Engineer: The target is a DUF3168 domain-containing protein from Lactobacillaceae: MRLADFYTSIKTQLTSDDIAVLFRQPTTNDTLPLVQVGVHTDSDASTKFGSELNEVEQQIDVWAENVSVIEFEEYVRQVKLSLSKCVRWDSLTVQTMIDESIGRDLRRALFLMTITI

The starting binder is a nanobody: EVQLVESGGGLVQPGGSLRLSCAASGRTSSLYRMAWFRQAPGQEREFVAGILVRHGMSLYADSVRGRFTNSRDNSKNTLYLQMNSLRAEDTAVYYCAALPKVTGDNYYDPEVYDYWGQGTLVTVSS

Co-folded model of the target and the binder:
């Protein structure tokens, strides 16, 4: 599976579940909540006998306004469920935090996902 | 097609409360967002509050945060706006808007929305 096919699957599935997704840095014109597909690390695990295997560490962020923690956690759960319909990850960790980098408090869920493609 | 009908507007004193309703009918099963906008005389429509129809997460303009609350009754396809601690500057015609498709657009912008109600007048005056 190519990385572009992986990204297309994510976009299609999230959109079908009414979850907005971007493959770029959000701007002040982008309305929250949204999912950002961010940077990745690609590790070549291919064998020299013709197997092509890449381990990808993909960062995915869920951004929201500073809504209640209950509302945010439910939205994060819905994002995870949507992703689970199109991705078989080797591992996933989710860390939630308050992000202050743009001059106001935002809720952020950082998904660190590993897949083999 | 989606039709939207607002109700619940009226005259209240400063500090009072009103609850607006927006009943949606037609092809409502695929709505992505619903929102409240308002327009005072001589002004452009401005975003007040919005909600993701499926996921229920609400978004508020800074001027109303903490005073106004969205909620939605999915069984009745009705969006509510509970307006508390009303001020003179909240006087406007309040409009319900709906958007049926997921986009990356600026949902504070009224031009993004496909469907609109006729509006309900809210007057805050002593």
């Amino acid at each position: 599976m190519r990385l572009a096919d992986f990204y297309t699957s994510i976009k299609t599935q999230l959109t079908s579940d009414d979850i907005a997704v971007l493959f770029r840095q959000p701007t002040t014109n982008d309305t929250l909540p949204l999912v950002q597909v961010g940077v990745h690390t690609d590790s070549d695990a291919s064998t020299k006998f013709g197997s092509e295997l890449n381990e990808v560490e993909q960062q995915i962020d869920v951004w929201a306004e500073n809504v209640s923690v209950i509302e945010f956690e439910e939205y994060v759960r819905q994002v995870k469920l949507s992703l689970s319909k199109c991705v078989r990850w080797d591992s996933l960790t989710v860390q939630t935090m308050i992000d202050e980098s743009i001059g106001r408090d935002l809720r952020r869920a950082l998904f660190l996902m590993t897949i083999t493609i | 097609e989606v039709q939207l009908v607002e109700s619940g507007g009226g005259l209240v004193q400063p500090g009072g409360s009103l609850r607006l309703s927006c009943a949606a009918s037609g092809r409502t099963s695929s709505l992505y967002r619903m929102a409240w906008f308002r327009q005072a005389p001589g002004q452009e429509r401005e975003f007040v509050a919005g909600i993701l129809v499926r996921h229920g997460m609400s978004l508020y303009a800074d001027s109303v945060r903490g005073r106004f609350t969205n909620s939605r009754d999915n069984s009745k396809n009705t969006l509510y706006l509970q307006m508390n601690s009303l001020r003179a500057e909240d006087t406007a015609v309040y409009y319900c808007a709906a958007l049926p498709k997921v986009t990356g657009d600026n949902y504070y912008d009224p031009e993004v929305y496909d469907y609109w109600g006729q509006g309900t007048l809210v007057t805050v005056s002593s």

Where do they meet?

Analyst: Numbering each chain sequentially, the site includes target Thr15 to Val21, Thr31 to Leu34, and a helical face bearing Glu71, Tyr75 and Gln78. The binder's CDR2 and CDR3 make most contacts. All structures and binding effects here are computed, not measured.

Engineer: Binder Gly104 only grazes target Asp30. What does G104I do?

Analyst: Predicted binding is improved, and this mutant becomes the baseline. Ile104 rests against target Leu22 and forms backbone hydrogen bonds with target Thr31. The branched side chain probably covers nonpolar surface that glycine leaves exposed.

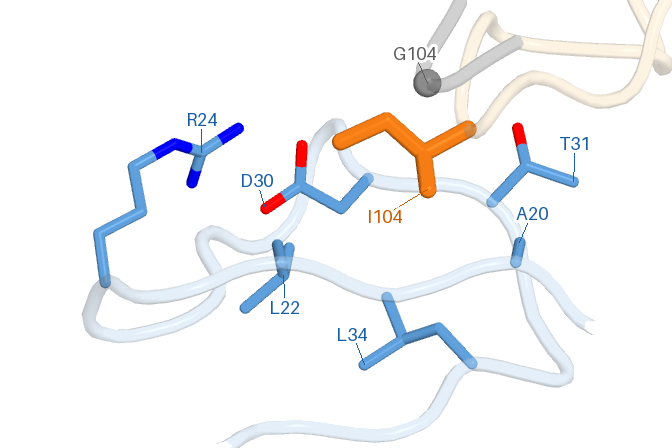
G104I near target Leu22 and Thr31, with the old side chain gray, the new one orange and target residues blue. Here and below, any dashes link polar atoms that lie close in one sampled model; the text counts only contacts that most of the models share.

Engineer: Binder Met57 nestles among target Pro33, Ala64, Val67 and Tyr75. What about M57E with I104H, replacing the new isoleucine?

Analyst: Predicted binding is greatly reduced, and no reliable pose emerges. Burying a charge in that hydrophobic patch is plausibly costly, though either mutation could be responsible.

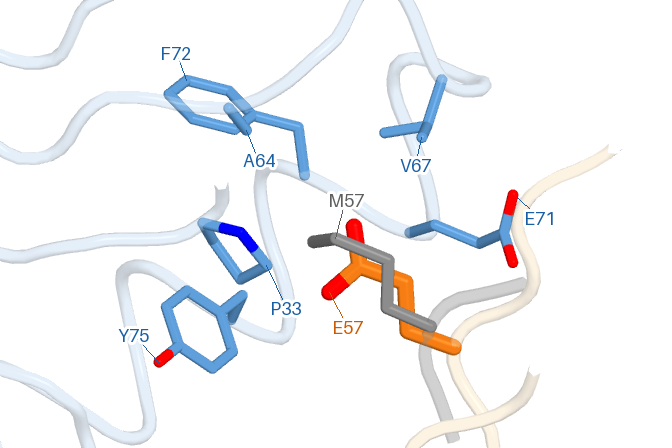
M57E overlaid on the baseline pose, near target Pro33, Val67 and Tyr75.

Engineer: Binder Leu52 contacts target Pro33 and Tyr75. Suppose L52Y accompanies I104D, beside target Leu22?

Analyst: That pair is expected to hurt badly, leaving the binder's placement uncertain. Tyrosine may be too bulky, and aspartate, like histidine, may be too polar to replace Ile104.

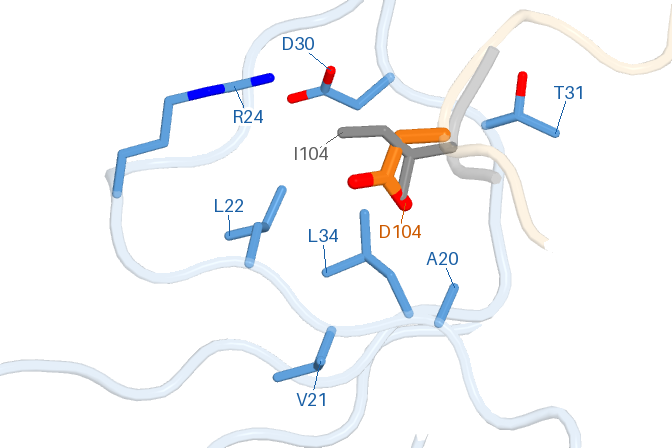
I104D overlaid on the baseline pose, near target Leu22, Asp30 and Leu34.

Engineer: And L31M, where the binder's leucine just brushes target Asp18?

Analyst: Predicted binding is essentially unchanged, so the baseline stays. Methionine makes the same marginal contact, suggesting little depends on it.

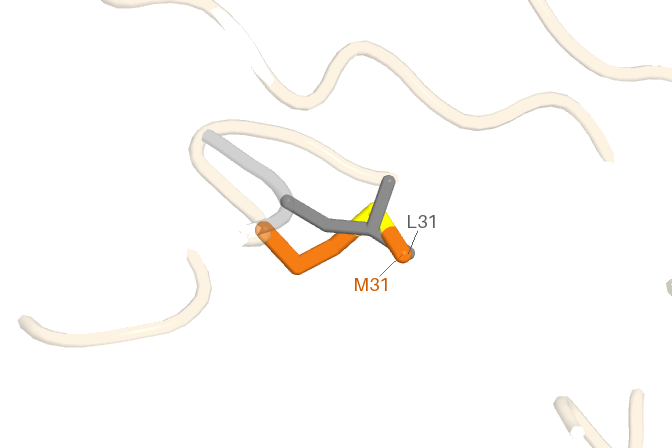
L31M, with no target residue close enough to draw.

Engineer: Binder Arg33 hydrogen-bonds to target Leu32's backbone, and binder Asp105's backbone to target Thr31. How does R33P with D105Y fare?

Analyst: Predicted binding is sharply reduced, with no dependable pose. Proline might distort the binder's backbone, or losing aspartate's charge might matter.

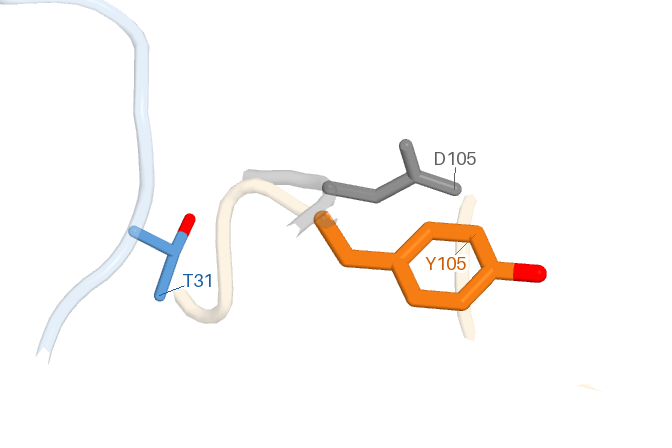
D105Y overlaid on the baseline pose, beside target Thr31.

Engineer: Binder Tyr32 lies against target Asp18, while binder Gly56 skims target Glu71. What of Y32I with G56H?

Analyst: Together they are expected to hurt. Both new residues keep those contacts, and binder Arg54 gains a salt bridge to target Asp18, so the contacts don't explain the loss.

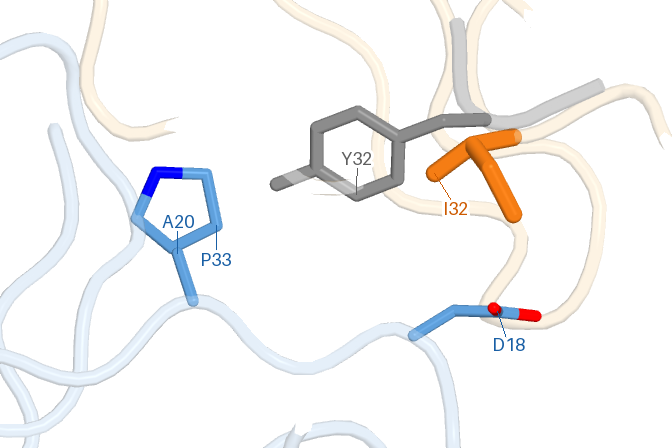
Y32I near target Asp18, Ala20 and Pro33.

Engineer: Binder Ser58's backbone hydrogen-bonds to target Glu71. Does S58A matter?

Analyst: Predicted binding stays about the same, and serine is retained. Alanine only grazes target Val67 and Glu71, so that bond seems to contribute little here.

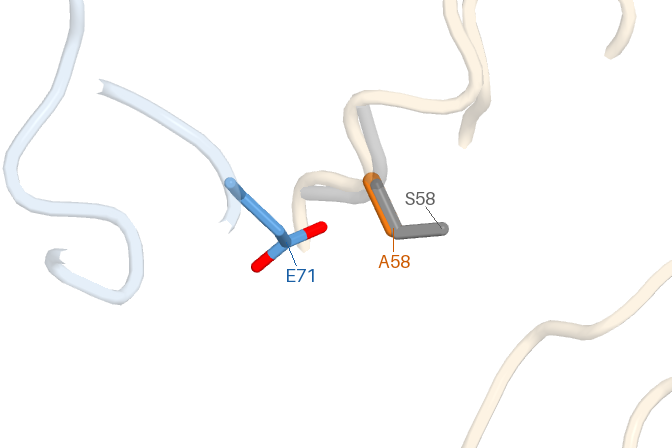
S58A beside target Glu71.

Engineer: What about R33G with G56Y, changing the arginine bonded to target Leu32 and the glycine near target Glu71?

Analyst: Predicted binding is reduced. Gly33 has no lasting contact, although Tyr56 meets target Glu74 and binder Tyr107 takes over the bond to target Leu32. Glycine may loosen CDR1, or position 56 may disfavor large rings, which would also fit G56H.

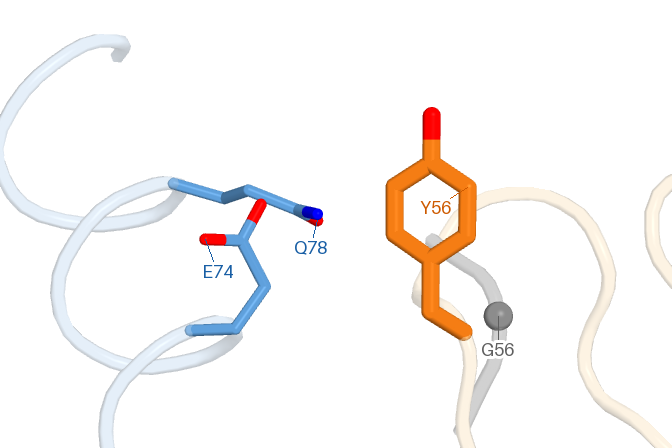
G56Y near target Glu74 and Gln78.

Engineer: Binder His55 hydrogen-bonds to target Asp17's backbone and sits among target Asp18, Ile19, Tyr75 and Gln78. What does H55R do?

Analyst: This mutation alone is expected to hurt severely, and no trustworthy pose remains. Despite the nearby acids, the pocket probably suits a compact ring better than a long, charged chain.

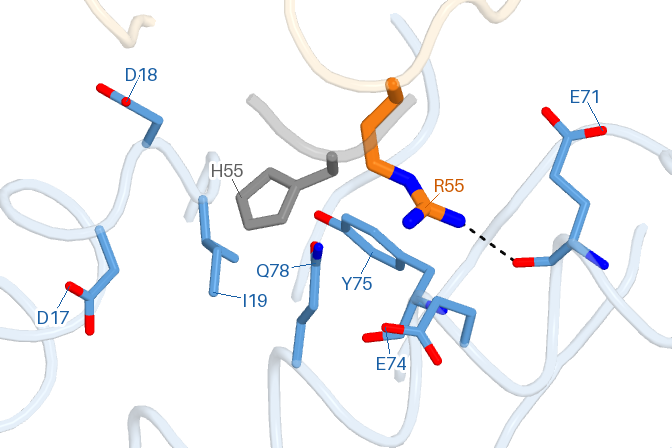
H55R near target Asp17, Ile19, Tyr75 and Gln78.

Engineer: And H55Q in that pocket, with R33N at the contact with target Leu32?

Analyst: Predicted binding is again greatly reduced, without a clear pose. Glutamine can hydrogen-bond but lacks the ring, consistent with a need for histidine's shape, though R33N may contribute.

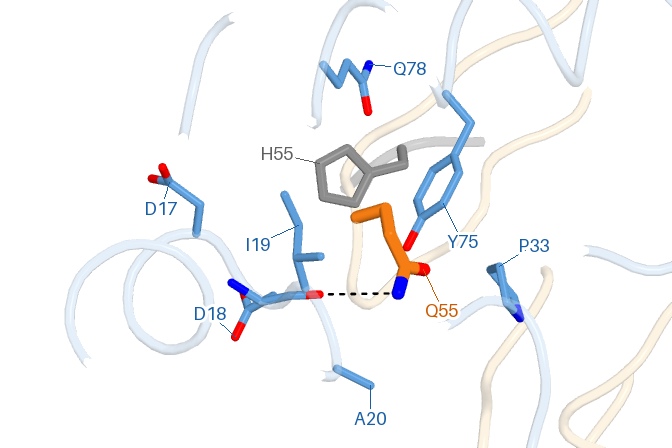
H55Q near target Asp17, Ile19 and Tyr75.

Engineer: Binder Asn106 makes a backbone hydrogen bond to target Thr31. How about N106E?

Analyst: It is expected to help, and joins G104I in the baseline. Glu106 only lightly touches target Asn29 and Thr31, so the contacts leave the gain unexplained.

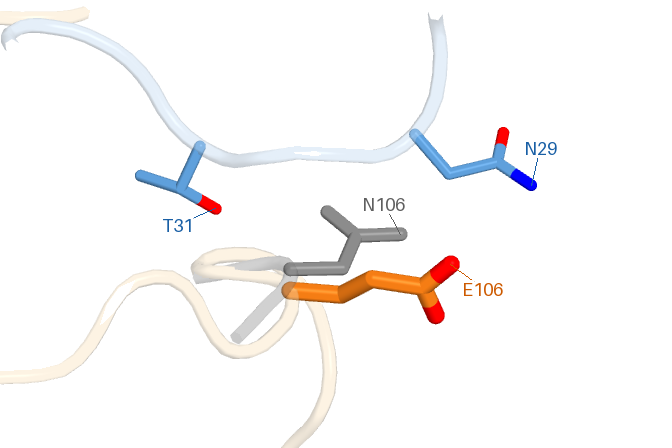
N106E beside target Asn29 and Thr31.

Engineer: Binder Leu59 contacts target Glu65, and binder Val102 contacts target Asp18 and Ala20. What follows from L59I with V102M?

Analyst: Predicted binding is strongly reduced. Ile59 loses target Glu65, and Met102 additionally reaches target Thr15 and Ile19, while binder Ile104 leaves target Asp30 and Leu34. The longer methionine may displace CDR3, but neither mutation is isolated.

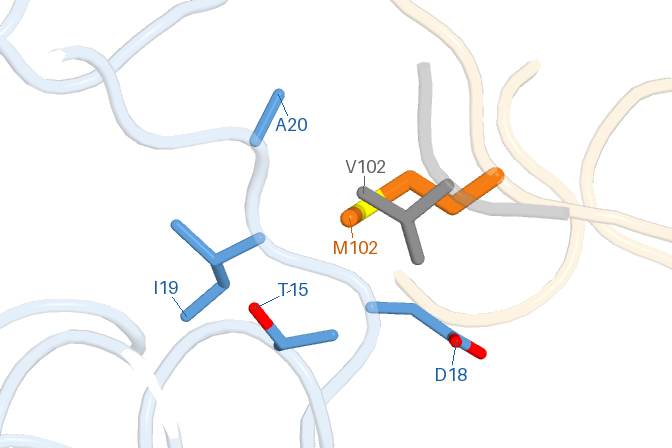
V102M near target Thr15, Asp18, Ile19 and Ala20.

Engineer: Binder Tyr107 leans on target Thr31 and hydrogen-bonds to it through its backbone, while binder Val112 has no stable contact. What about Y107R with V112I?

Analyst: Predicted binding is improved, and both enter the baseline. Arg107 keeps those contacts, adding a backbone hydrogen bond with target Asn29 and a salt bridge with target Glu65, despite approaching the like-charged target Arg104. Ile112 stays off the interface, so arginine is the likelier contributor.

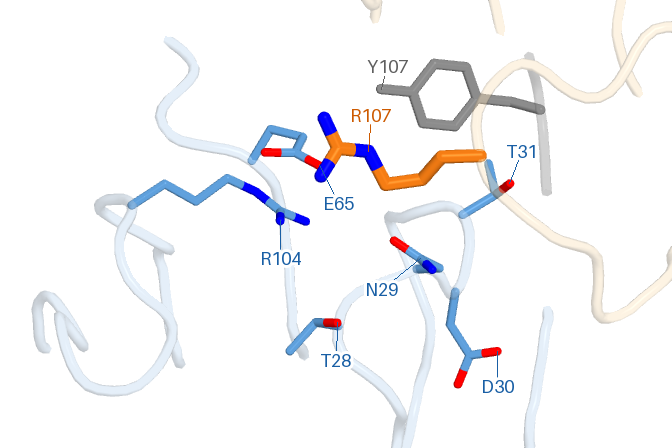
Y107R, with the old binder laid onto the new pose, near target Asn29, Thr31, Glu65 and Arg104.

Engineer: Binder Arg33 now only skims target Thr31 and Leu32. What if R33I accompanies L31M, beside target Asp18?

Analyst: The pair is expected to help, and this mutant becomes the baseline. Met31 remains marginal and Ile33 makes no steady contact, but binder Met57 gains target Phe72 and binder Val102 gains target Ile19. Since L31M alone is neutral in an earlier background, R33I may act indirectly by settling neighboring loops.

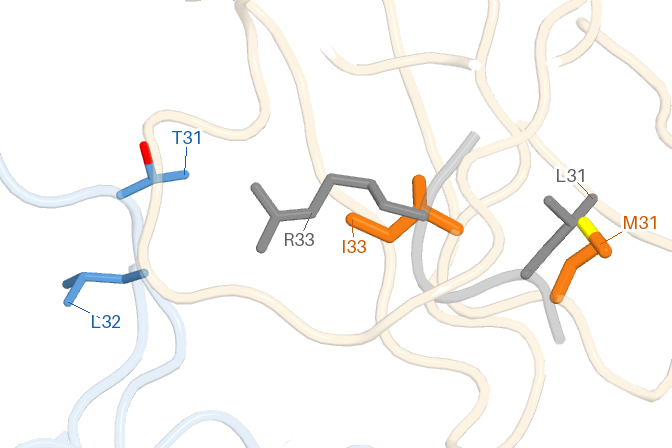
R33I and L31M, with target Thr31 and Leu32.

Engineer: Binder Met31 grazes target Asp18, and binder Asp105 now grazes target Thr31. How does M31L with D105K fare?

Analyst: Predicted binding is greatly reduced. Leu31 remains peripheral, while Lys105 approaches target Arg24, and binder Val102 and Ile104 lose some packing. Charge repulsion plausibly shifts CDR3, although the reversion could contribute.

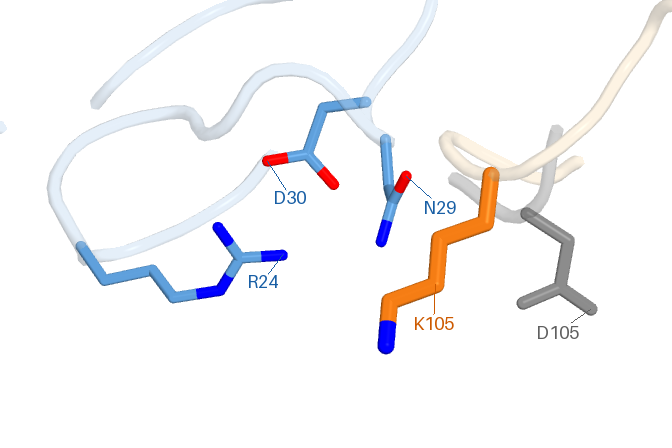
D105K near target Arg24, Asn29 and Asp30.

Engineer: Binder Arg54 forms a salt bridge with target Asp17 and contacts target Ser16 and Asp18. What about R54K with L52F, at target Pro33 and Tyr75?

Analyst: They are expected to hurt considerably. Lys54 loses the salt bridge, and Phe52 loses target Tyr75. Lysine may lack arginine's reach, and an aromatic ring may fit position 52 poorly, as with L52Y.

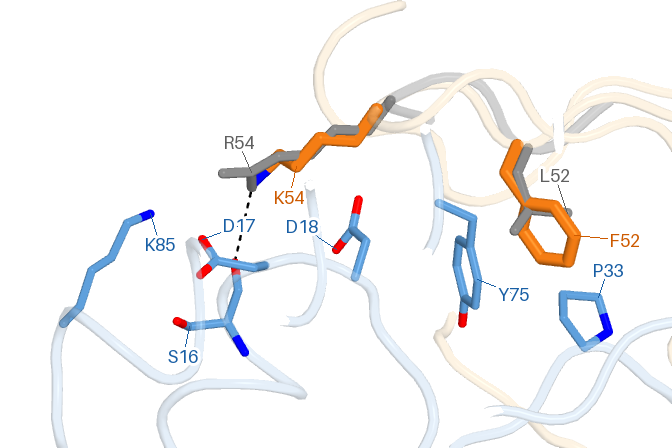
R54K and L52F near target Asp17, Pro33 and Tyr75.

Engineer: And T103S with D105V, where the old residues brush target Ala20 and Thr31, respectively?

Analyst: Predicted binding is steeply reduced. Ser103 stays marginal, Val105 meets target Asp30, and binder Val102 loses target Thr15 and Ile19. Every Asp105 replacement removes a negative charge that may complement target Arg24, though each comes with another mutation.

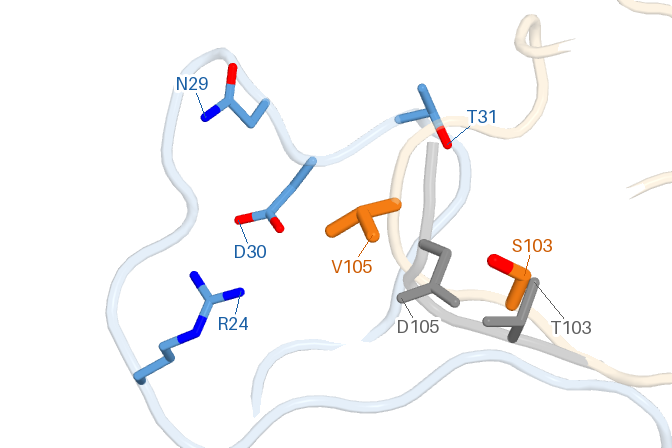
D105V and T103S near target Arg24, Asp30 and Thr31.

Engineer: Which design is best overall?

Analyst: The one carrying L31M, R33I, G104I, N106E, Y107R and V112I. Its predicted binding is greatly improved over the start, and its interface is confidently modelled: EVQLVESGGGLVQPGGSLRLSCAASGRTSSMYIMAWFRQAPGQEREFVAGILVRHGMSLYADSVRGRFTNSRDNSKNTLYLQMNSLRAEDTAVYYCAALPKVTIDERYDPEIYDYWGQGTLVTVSS

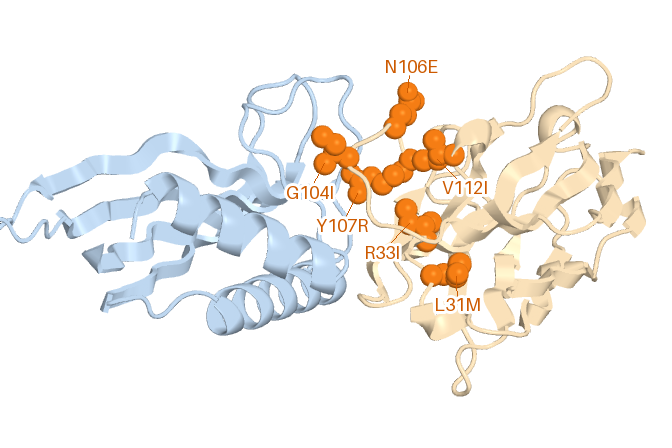
The final complex, with the target pale blue, the binder pale orange and changed side chains as orange spheres.

Engineer: What does this target want from a binder?

Analyst: In CDR2, the predictions favor hydrophobic Leu52 and Met57 against target Pro33 and Tyr75, His55 beside target Ile19, and Arg54 paired with target Asp17. In CDR3, they favor branched Val102 and Ile104 around target Ala20, acidic residues at 105 and 106, and Arg107, which ends up hydrogen-bonding to the backbone of target Thr31 and Pro33 without its earlier salt bridge.

They disfavor arginine at binder position 55. Less certainly, because those mutations come in pairs, they disfavor charge at 57, polar residues at 104, rings at 52 or 56, methionine at 102, and lysine at 54 or 105.